# A nanobody against an HTH cro/C1-type domain-containing protein

The target, an HTH cro/C1-type domain-containing protein: MNEAIKTAIDFVGSQARLGKACGVSQAAVGKWLNGKAKPSPEKVPLIVKATKGLVKNYELRPDLPNLFRKPRSAA

The starting nanobody, numbered sequentially: QVKLEESGGGSVQAGGSLRLSCAASGHLSSNYIMGWFRQVPGKEREGVARIHRPSDITWYADSVRDRFTISQDNAKNTVYLQMNSLKLEDTAIYYCTLKHISRSSGGDDPRVWGQGTQVTVSS

In silico complex, binder last:
């Protein structure tokens, strides 16, 4: 299960609602949730926007660090 | 074992206002989403508003945007829903919810539901 996608679904209310925000079907969001597909790089910013920044781009695609860089924290 | 105590429901004429409260108690993390769903009998529950602790990031359904305001008092683990300009279609049972944000790979992340409070808007 994809934890970042689960957080996004919980925040917006349902898989269907996240799908609507990203221009994809509920089934596509289900595949993201279950790890059967990854959100494409073009959908990542839409997920971030739908969650108002609660979910970060680097959490959605940690496999693409050159595209979605995780900020270094001093602590 | 989280418990939710809801209050503030009742009857009001269209155009009026109500304020709902929901206090959470029990074993709470510092990272959760609280908010409200509502249900008209015979229809599915729908999300109304949510707020994230600790960020204060909020979400609103389109049907209530600009009329309802969610806020929180983190010292009391309490959320408030200020409902203004109420319409007949806002009549529903309003359920407070809480969802811990889990980082575990186990997916064990149960949503907690309040018992619901009736809001009735009359003409």
């Amino acid at each position: 299960m994809n934890e970042a996608i689960k957080t996004a679904i919980d925040f917006v209310g349902s898989q269907a609602r996240l799908g609507k925000a990203c221009g994809v079907s509920q089934a596509a969001v289900g595949k993201w949730l279950n790890g059967k597909a990854k959100p494409s790089p073009e959908k990542v910013p839409l997920i971030v926007k739908a969650t108002k920044g609660l979910v970060k781009n680097y959490e959605l695609r940690p496999d693409l660090p050159n595209l979605f860089r995780k900020p270094r924290s001093a602590a | 074992q989280v418990k939710l105590e809801e209050s503030g429901g009742g009857s009001v004429q269209a155009g009026g206002s109500l304020r709902l409260s929901c206090a959470a108690s029990g074993h709470l993390s510092s990272n959760y989403i609280m908010g409200w769903f509502r249900q008209v009998p015979g229809k599915e529950r729908e999300g109304v508003a949510r707020i994230h602790r600790p960020s204060d990031i909020t979400w609103y359904a389109d049907s209530v945007r600009d009329r309802f305001t969610i806020s929180q008092d983190n010292a009391k683990n309490t959320v408030y829903l200020q409902m203004n300009s109420l319409k007949l279609e806002d009549t529903a049972i309003y359920y407070c919810t809480l969802k811990h944000i889990s980082r575990s790979s186990g997916g064990d992340d149960p949503r907690v539901w309040g018992q619901g409070t009736q809001v009735t808007v009359s003409s």

All structures and effects on binding described here come from a prediction model, not from laboratory tests.

## Positions across the three CDRs

Predicted affinity after H52L+D109W is lower than that of the incumbent, the best design so far, which here is the starting nanobody. Both edits add hydrophobic surface to the binder, in CDR2 and CDR3 respectively. Neither design docks reliably, so no contacts explain the loss.

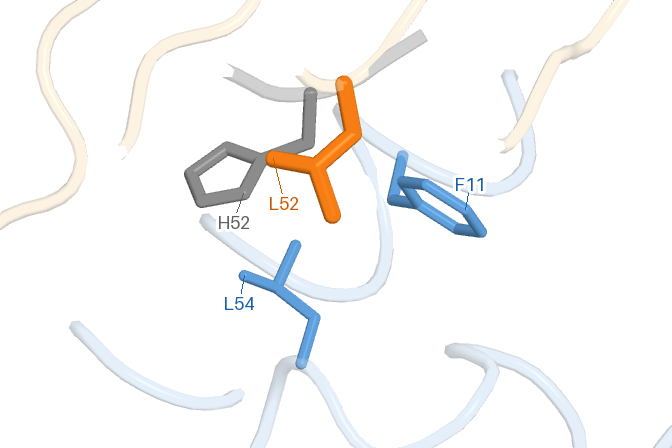
H52L near target F11 and L54, with the old side chain gray, the new one orange and target residues blue. Here and below, any dashes link polar atoms that lie close in one sampled model; the text follows the consensus of the predictions, so the two can differ.

Engineered into the incumbent, I33S+G107A loosens modelled binding. It puts a small polar residue in CDR1 and adds a methyl group in CDR3. The complex remains unresolved, and the two effects cannot be separated.

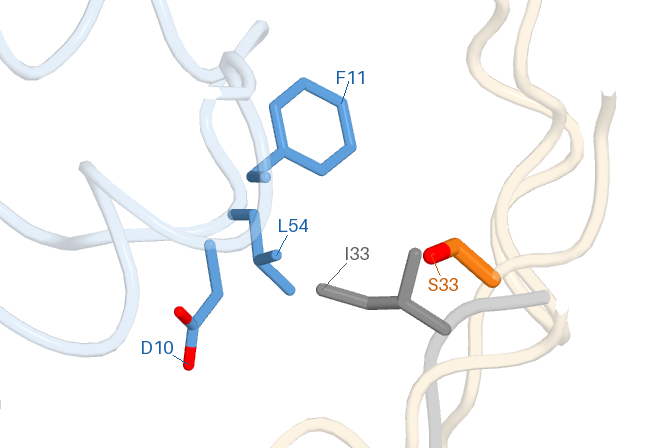
I33S near target D10, F11 and L54.

I33P+R103L yields a binder expected to grip less firmly. Proline constrains the CDR1 backbone and leucine removes a CDR3 charge, but no dependable pose shows which matters.

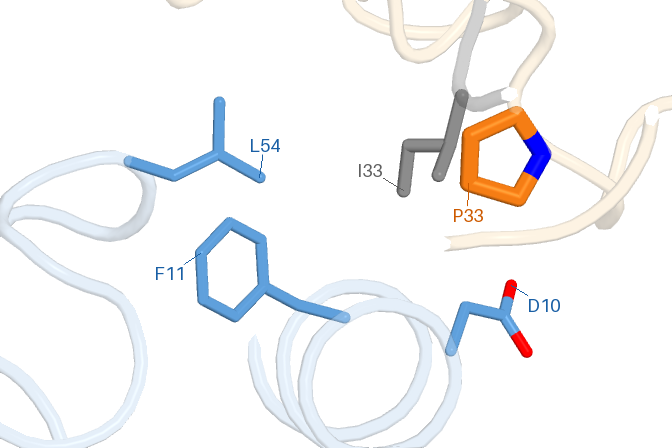
I33P near target D10, F11 and L54.

With I57E, computed affinity falls. An acid replaces a hydrophobic CDR2 side chain, and the binder's placement stays uncertain.

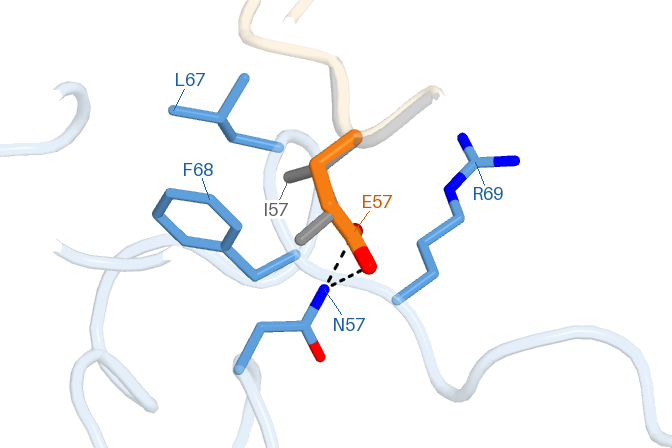
I57E near target N57, L67, F68 and R69, with the old binder laid onto the new pose.

For I33N, predicted binding moves downward. Again there are no trustworthy contacts, but this edit comes alone, suggesting that a small polar side chain suits position 33 less well than isoleucine.

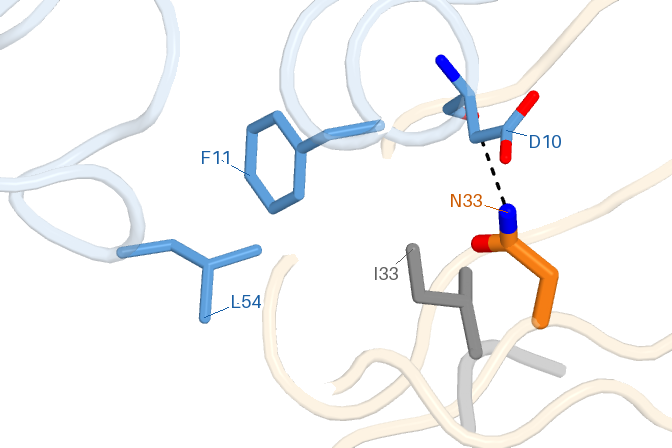
I33N near target D10, F11 and L54.

Modelled affinity after R103H is about the same. Giving up most of this CDR3 charge leaves the docking unsettled, and the starting nanobody remains the incumbent.

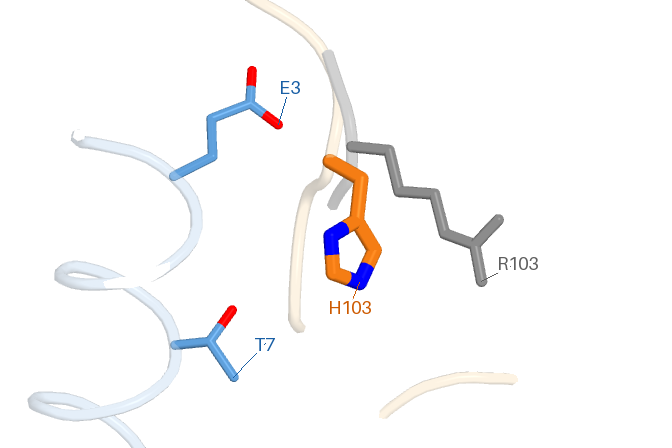
R103H near target E3 and T7.

## CDR1 and CDR3 side chains

Introduced into the incumbent, I33F tightens predicted binding. A well-defined complex appears, with the new ring lying against target T7, D10 and F11, all helical, and the loop residue L54. A broad nonpolar side chain plausibly covers this patch better than isoleucine, serine, proline or asparagine can. This design becomes the incumbent.

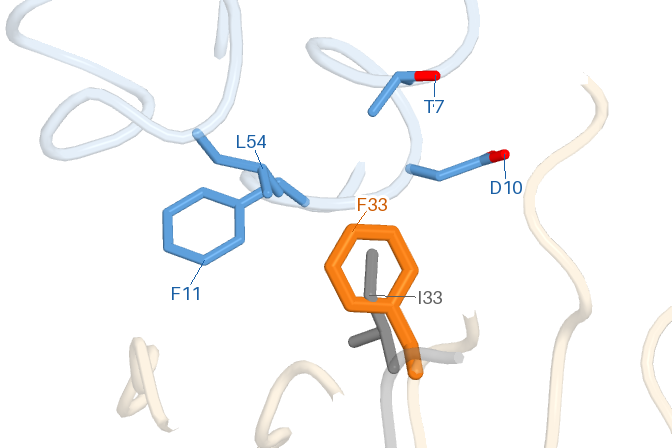
I33F near target T7, D10, F11 and L54.

R103T gives a binder expected to hold the target about as firmly. The arginine forms a salt bridge with target E59, whereas threonine only grazes target E3. The bridge therefore seems to contribute little overall, perhaps because water competes for both charges. The incumbent keeps R103.

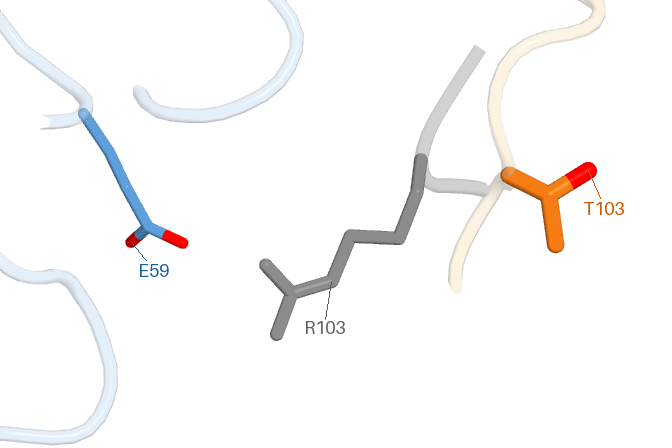
R103T near target E59.

## The surface around target F11 and T7

With R50Y, computed affinity falls sharply. The incumbent's R50, in CDR2, rests against target F11 and hydrogen-bonds to its backbone. With tyrosine there, the defined pose is lost. Its rigid ring probably cannot place a hydrogen-bond donor where the flexible arginine does.

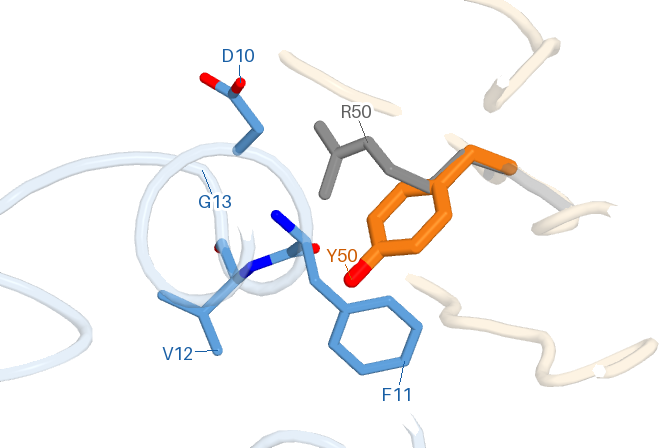
R50Y near target D10, F11, V12 and G13, with the variant laid onto the earlier pose.

For R50V+S104N, the predicted direction is steeply downward. Valine has no side-chain donor to replace the bond from R50 to target F11, while S104 in CDR3 only brushes target E3 beforehand. The design no longer docks reliably. That fits a need for arginine at 50, although S104N may share the blame.

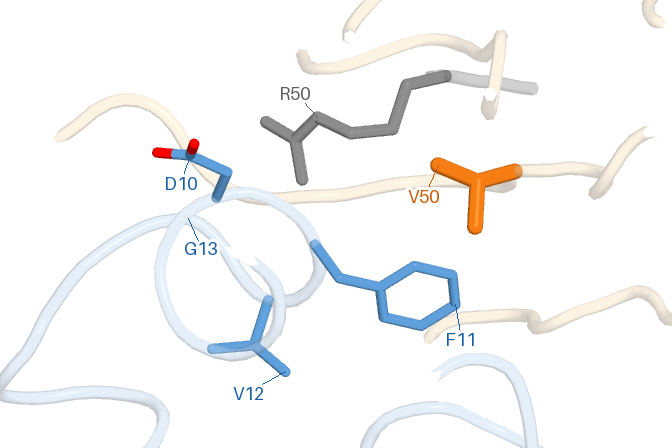
R50V near target D10, F11, V12 and G13.

Modelled affinity after I101F is greatly reduced. The CDR3 isoleucine sits against target T7, and with phenylalanine no clear complex forms. The space beside the helix may be too tight for a ring, even though one is welcome at binder position 33.

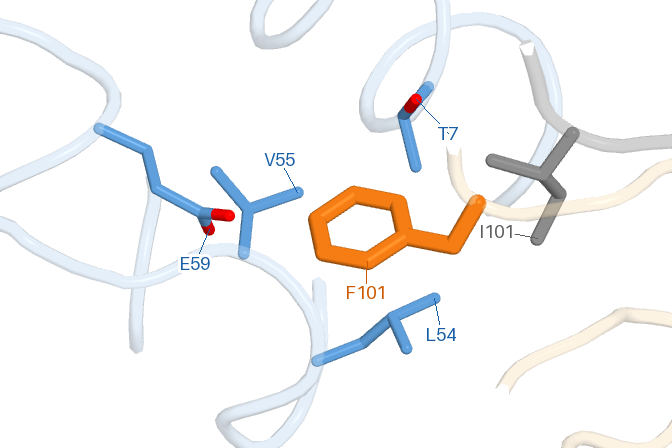
I101F near target T7, L54, V55 and E59.

## CDR2 and the target loop from K52 to L54

Built into the incumbent, H52I greatly loosens predicted binding. The histidine leans on target L54, and isoleucine leaves the binder without a settled position. Hydrophobicity alone is evidently insufficient: the flat, partly polar ring may fit where an aliphatic chain does not. The earlier design containing H52L is consistent with this, though it does not isolate that edit.

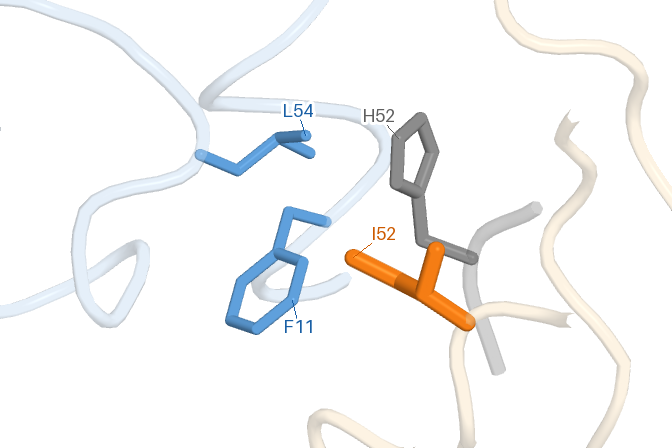
H52I near target F11 and L54.

T58A yields a binder expected to grip far more firmly. Both threonine and alanine hydrogen-bond through their backbone to target K52, so this contact does not explain the gain. One possibility is that removing a branched side chain lets CDR2 settle more comfortably. The new incumbent carries I33F+T58A.

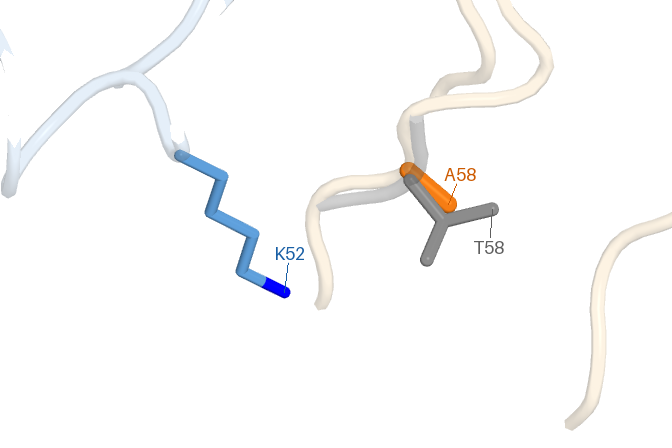
T58A near target K52.

With I57F, computed affinity drops a long way. The isoleucine nestles against target F11, K52 and L54, bridging helix and loop, and the pose dissolves when it is replaced. Together with I57E, this suggests a site that wants a nonpolar side chain of moderate size, with neither a charge nor a bulky ring.

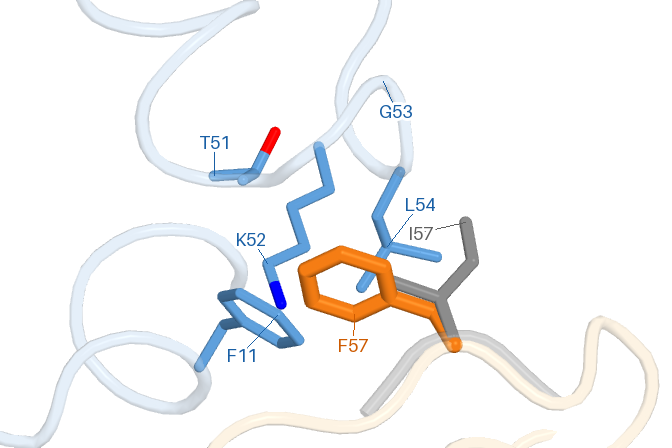
I57F near target F11, T51, K52, G53 and L54, with the variant laid onto the earlier pose.

## The region around target K6 and D10

For F33E, predicted binding turns sharply downward. The incumbent's ring covers target D10, F11 and L54, whereas the glutamate design has no dependable placement. The edit probably costs twice, removing nonpolar packing and bringing a negative charge toward target D10.

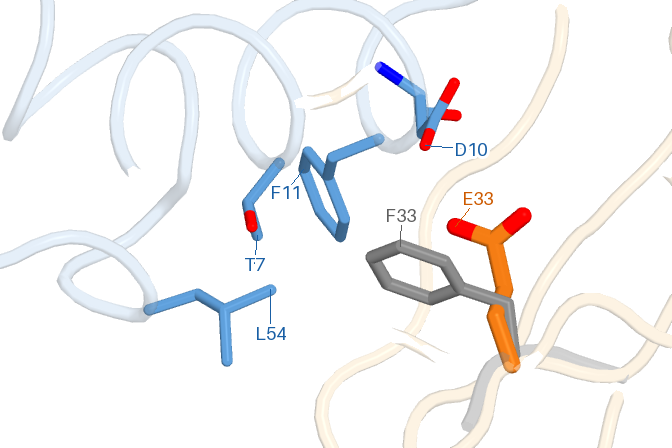
F33E near target T7, D10, F11 and L54, with the variant laid onto the earlier pose.

Modelled affinity after S55Y+R103N is much reduced. In this incumbent, S55 of CDR2 only skims target L54, and R103 only skims target E3. After the edits, the docking is uncertain. Since position 103 tolerates histidine and threonine, crowding by the tyrosine is the likelier cause, but no design tests it alone.

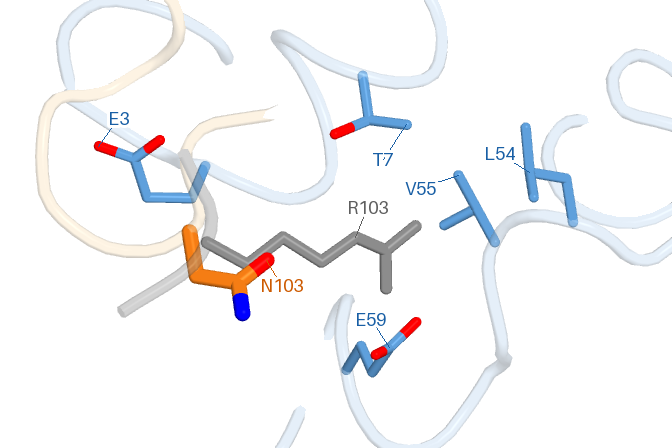
R103N near target E3, T7, L54, V55 and E59, with the variant laid onto the earlier pose.

Placed in the incumbent, K99G greatly weakens predicted binding. This CDR3 lysine lies against target D10 but also near the like-charged target K6. Glycine removes the possible repulsion, yet the defined complex disappears. The contact with target D10, or the support a side chain gives the loop, apparently matters more.

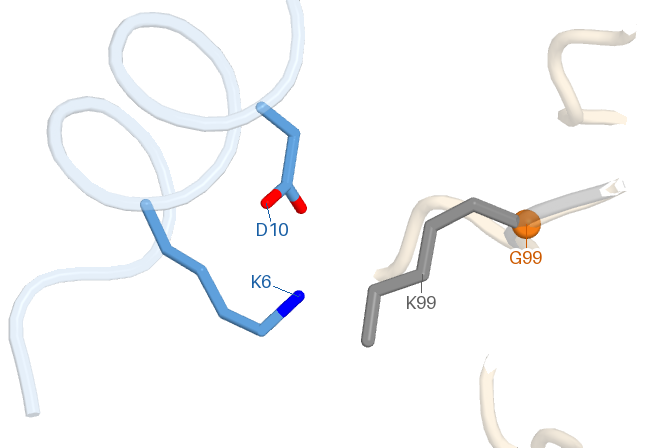
K99G near target K6 and D10, with the variant laid onto the earlier pose.

I101L+R103D produces a binder expected to grip more firmly. Position 101 trades side-chain packing on target T7 for a backbone hydrogen bond to target K6, and D103 makes no lasting contact where arginine grazed target E3. Elsewhere, binder K99 gains a salt bridge with target D10, and the backbone of binder S104 gains a hydrogen bond to target K6.

There are costs: binder R50 stops packing against target F11, binder D108 loses a salt bridge with target K6, and framework R65 approaches the like-charged target K52. CDR3 seems to have reseated to net advantage, though neither edit can take the credit alone. Both pass into the new incumbent.

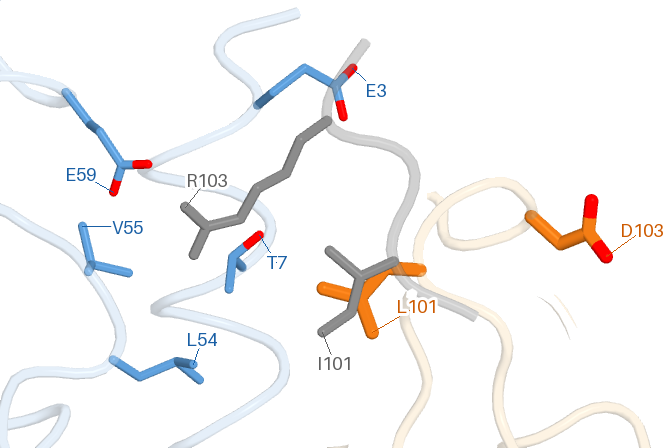
I101L+R103D near target E3, T7, L54, V55 and E59.

With R111P, computed affinity falls steeply. Neither residue at this CDR3 position keeps contact with the target, so the effect appears indirect. Binder K99 loses its salt bridge with target D10 and again lies near target K6, while binder L101 loses its backbone bond to target K6. Binder R50 packs against target F11 once more and binder R65 moves away from target K52, but these changes do not compensate. Proline may distort the base of the loop. The incumbent stands.

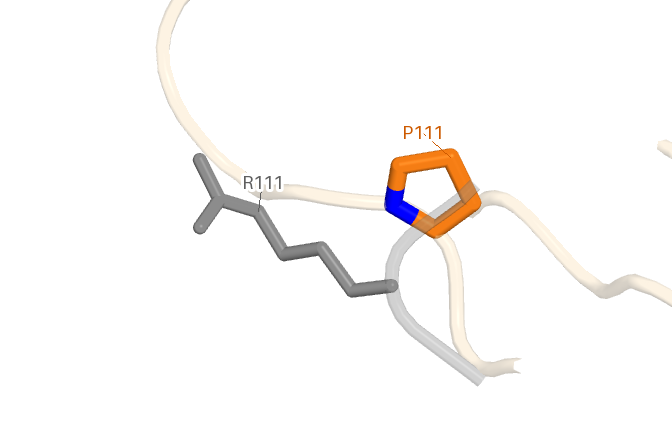
R111P, with no target residue close enough to be drawn.

## The assembled interface

The best design carries I33F+T58A+I101L+R103D. It is predicted to bind far better than the starting nanobody, and its interface is modelled with confidence.

Its sequence: QVKLEESGGGSVQAGGSLRLSCAASGHLSSNYFMGWFRQVPGKEREGVARIHRPSDIAWYADSVRDRFTISQDNAKNTVYLQMNSLKLEDTAIYYCTLKHLSDSSGGDDPRVWGQGTQVTVSS

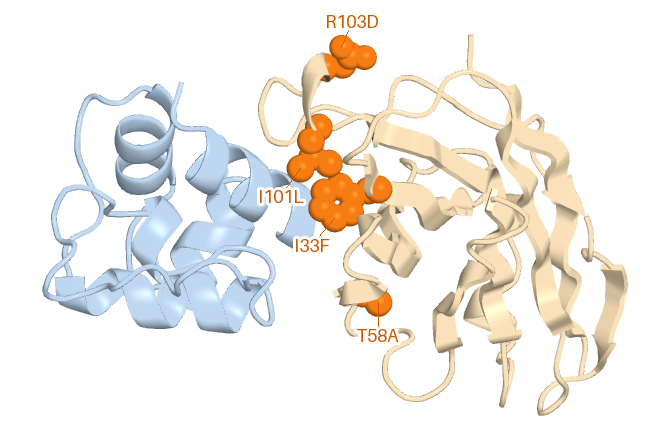
The whole final complex, with the target pale blue, the binder pale orange and side chains that differ from the start as orange spheres.

## What this target wants from a binder

The predictions favor close coverage of the nonpolar patch formed by target F11 and L54. On the binder, that means an aromatic ring at 33, a moderately sized aliphatic chain at 57 and histidine at 52, with W59, never varied here, resting against target F11 and V12. Arginine is preferred at 50, where it reaches the backbone of target F11. Alanine is preferred to threonine at 58, whose backbone bonds to target K52.

Target K6 and D10 are best met by polar contacts from CDR3. Binder K99 pairs with target D10, the backbones of L101 and S104 bond to target K6, and S104 and the backbone of G107 bond to target D10. Leucine at 101 is favored together with aspartate at 103, a position that otherwise appears permissive. Like-charge pairs remain between binder R65 and target K52 and between binder D108 and target D10, and the effect of relieving them by editing those binder residues is untested.

The predictions disfavor small polar or acidic residues at 33, an acid at 57, phenylalanine at 57 or 101, isoleucine at 52, replacement of R50, and glycine at 99. They also disfavor proline at 111, a reminder that a residue away from the target can still govern the contacts its loop makes.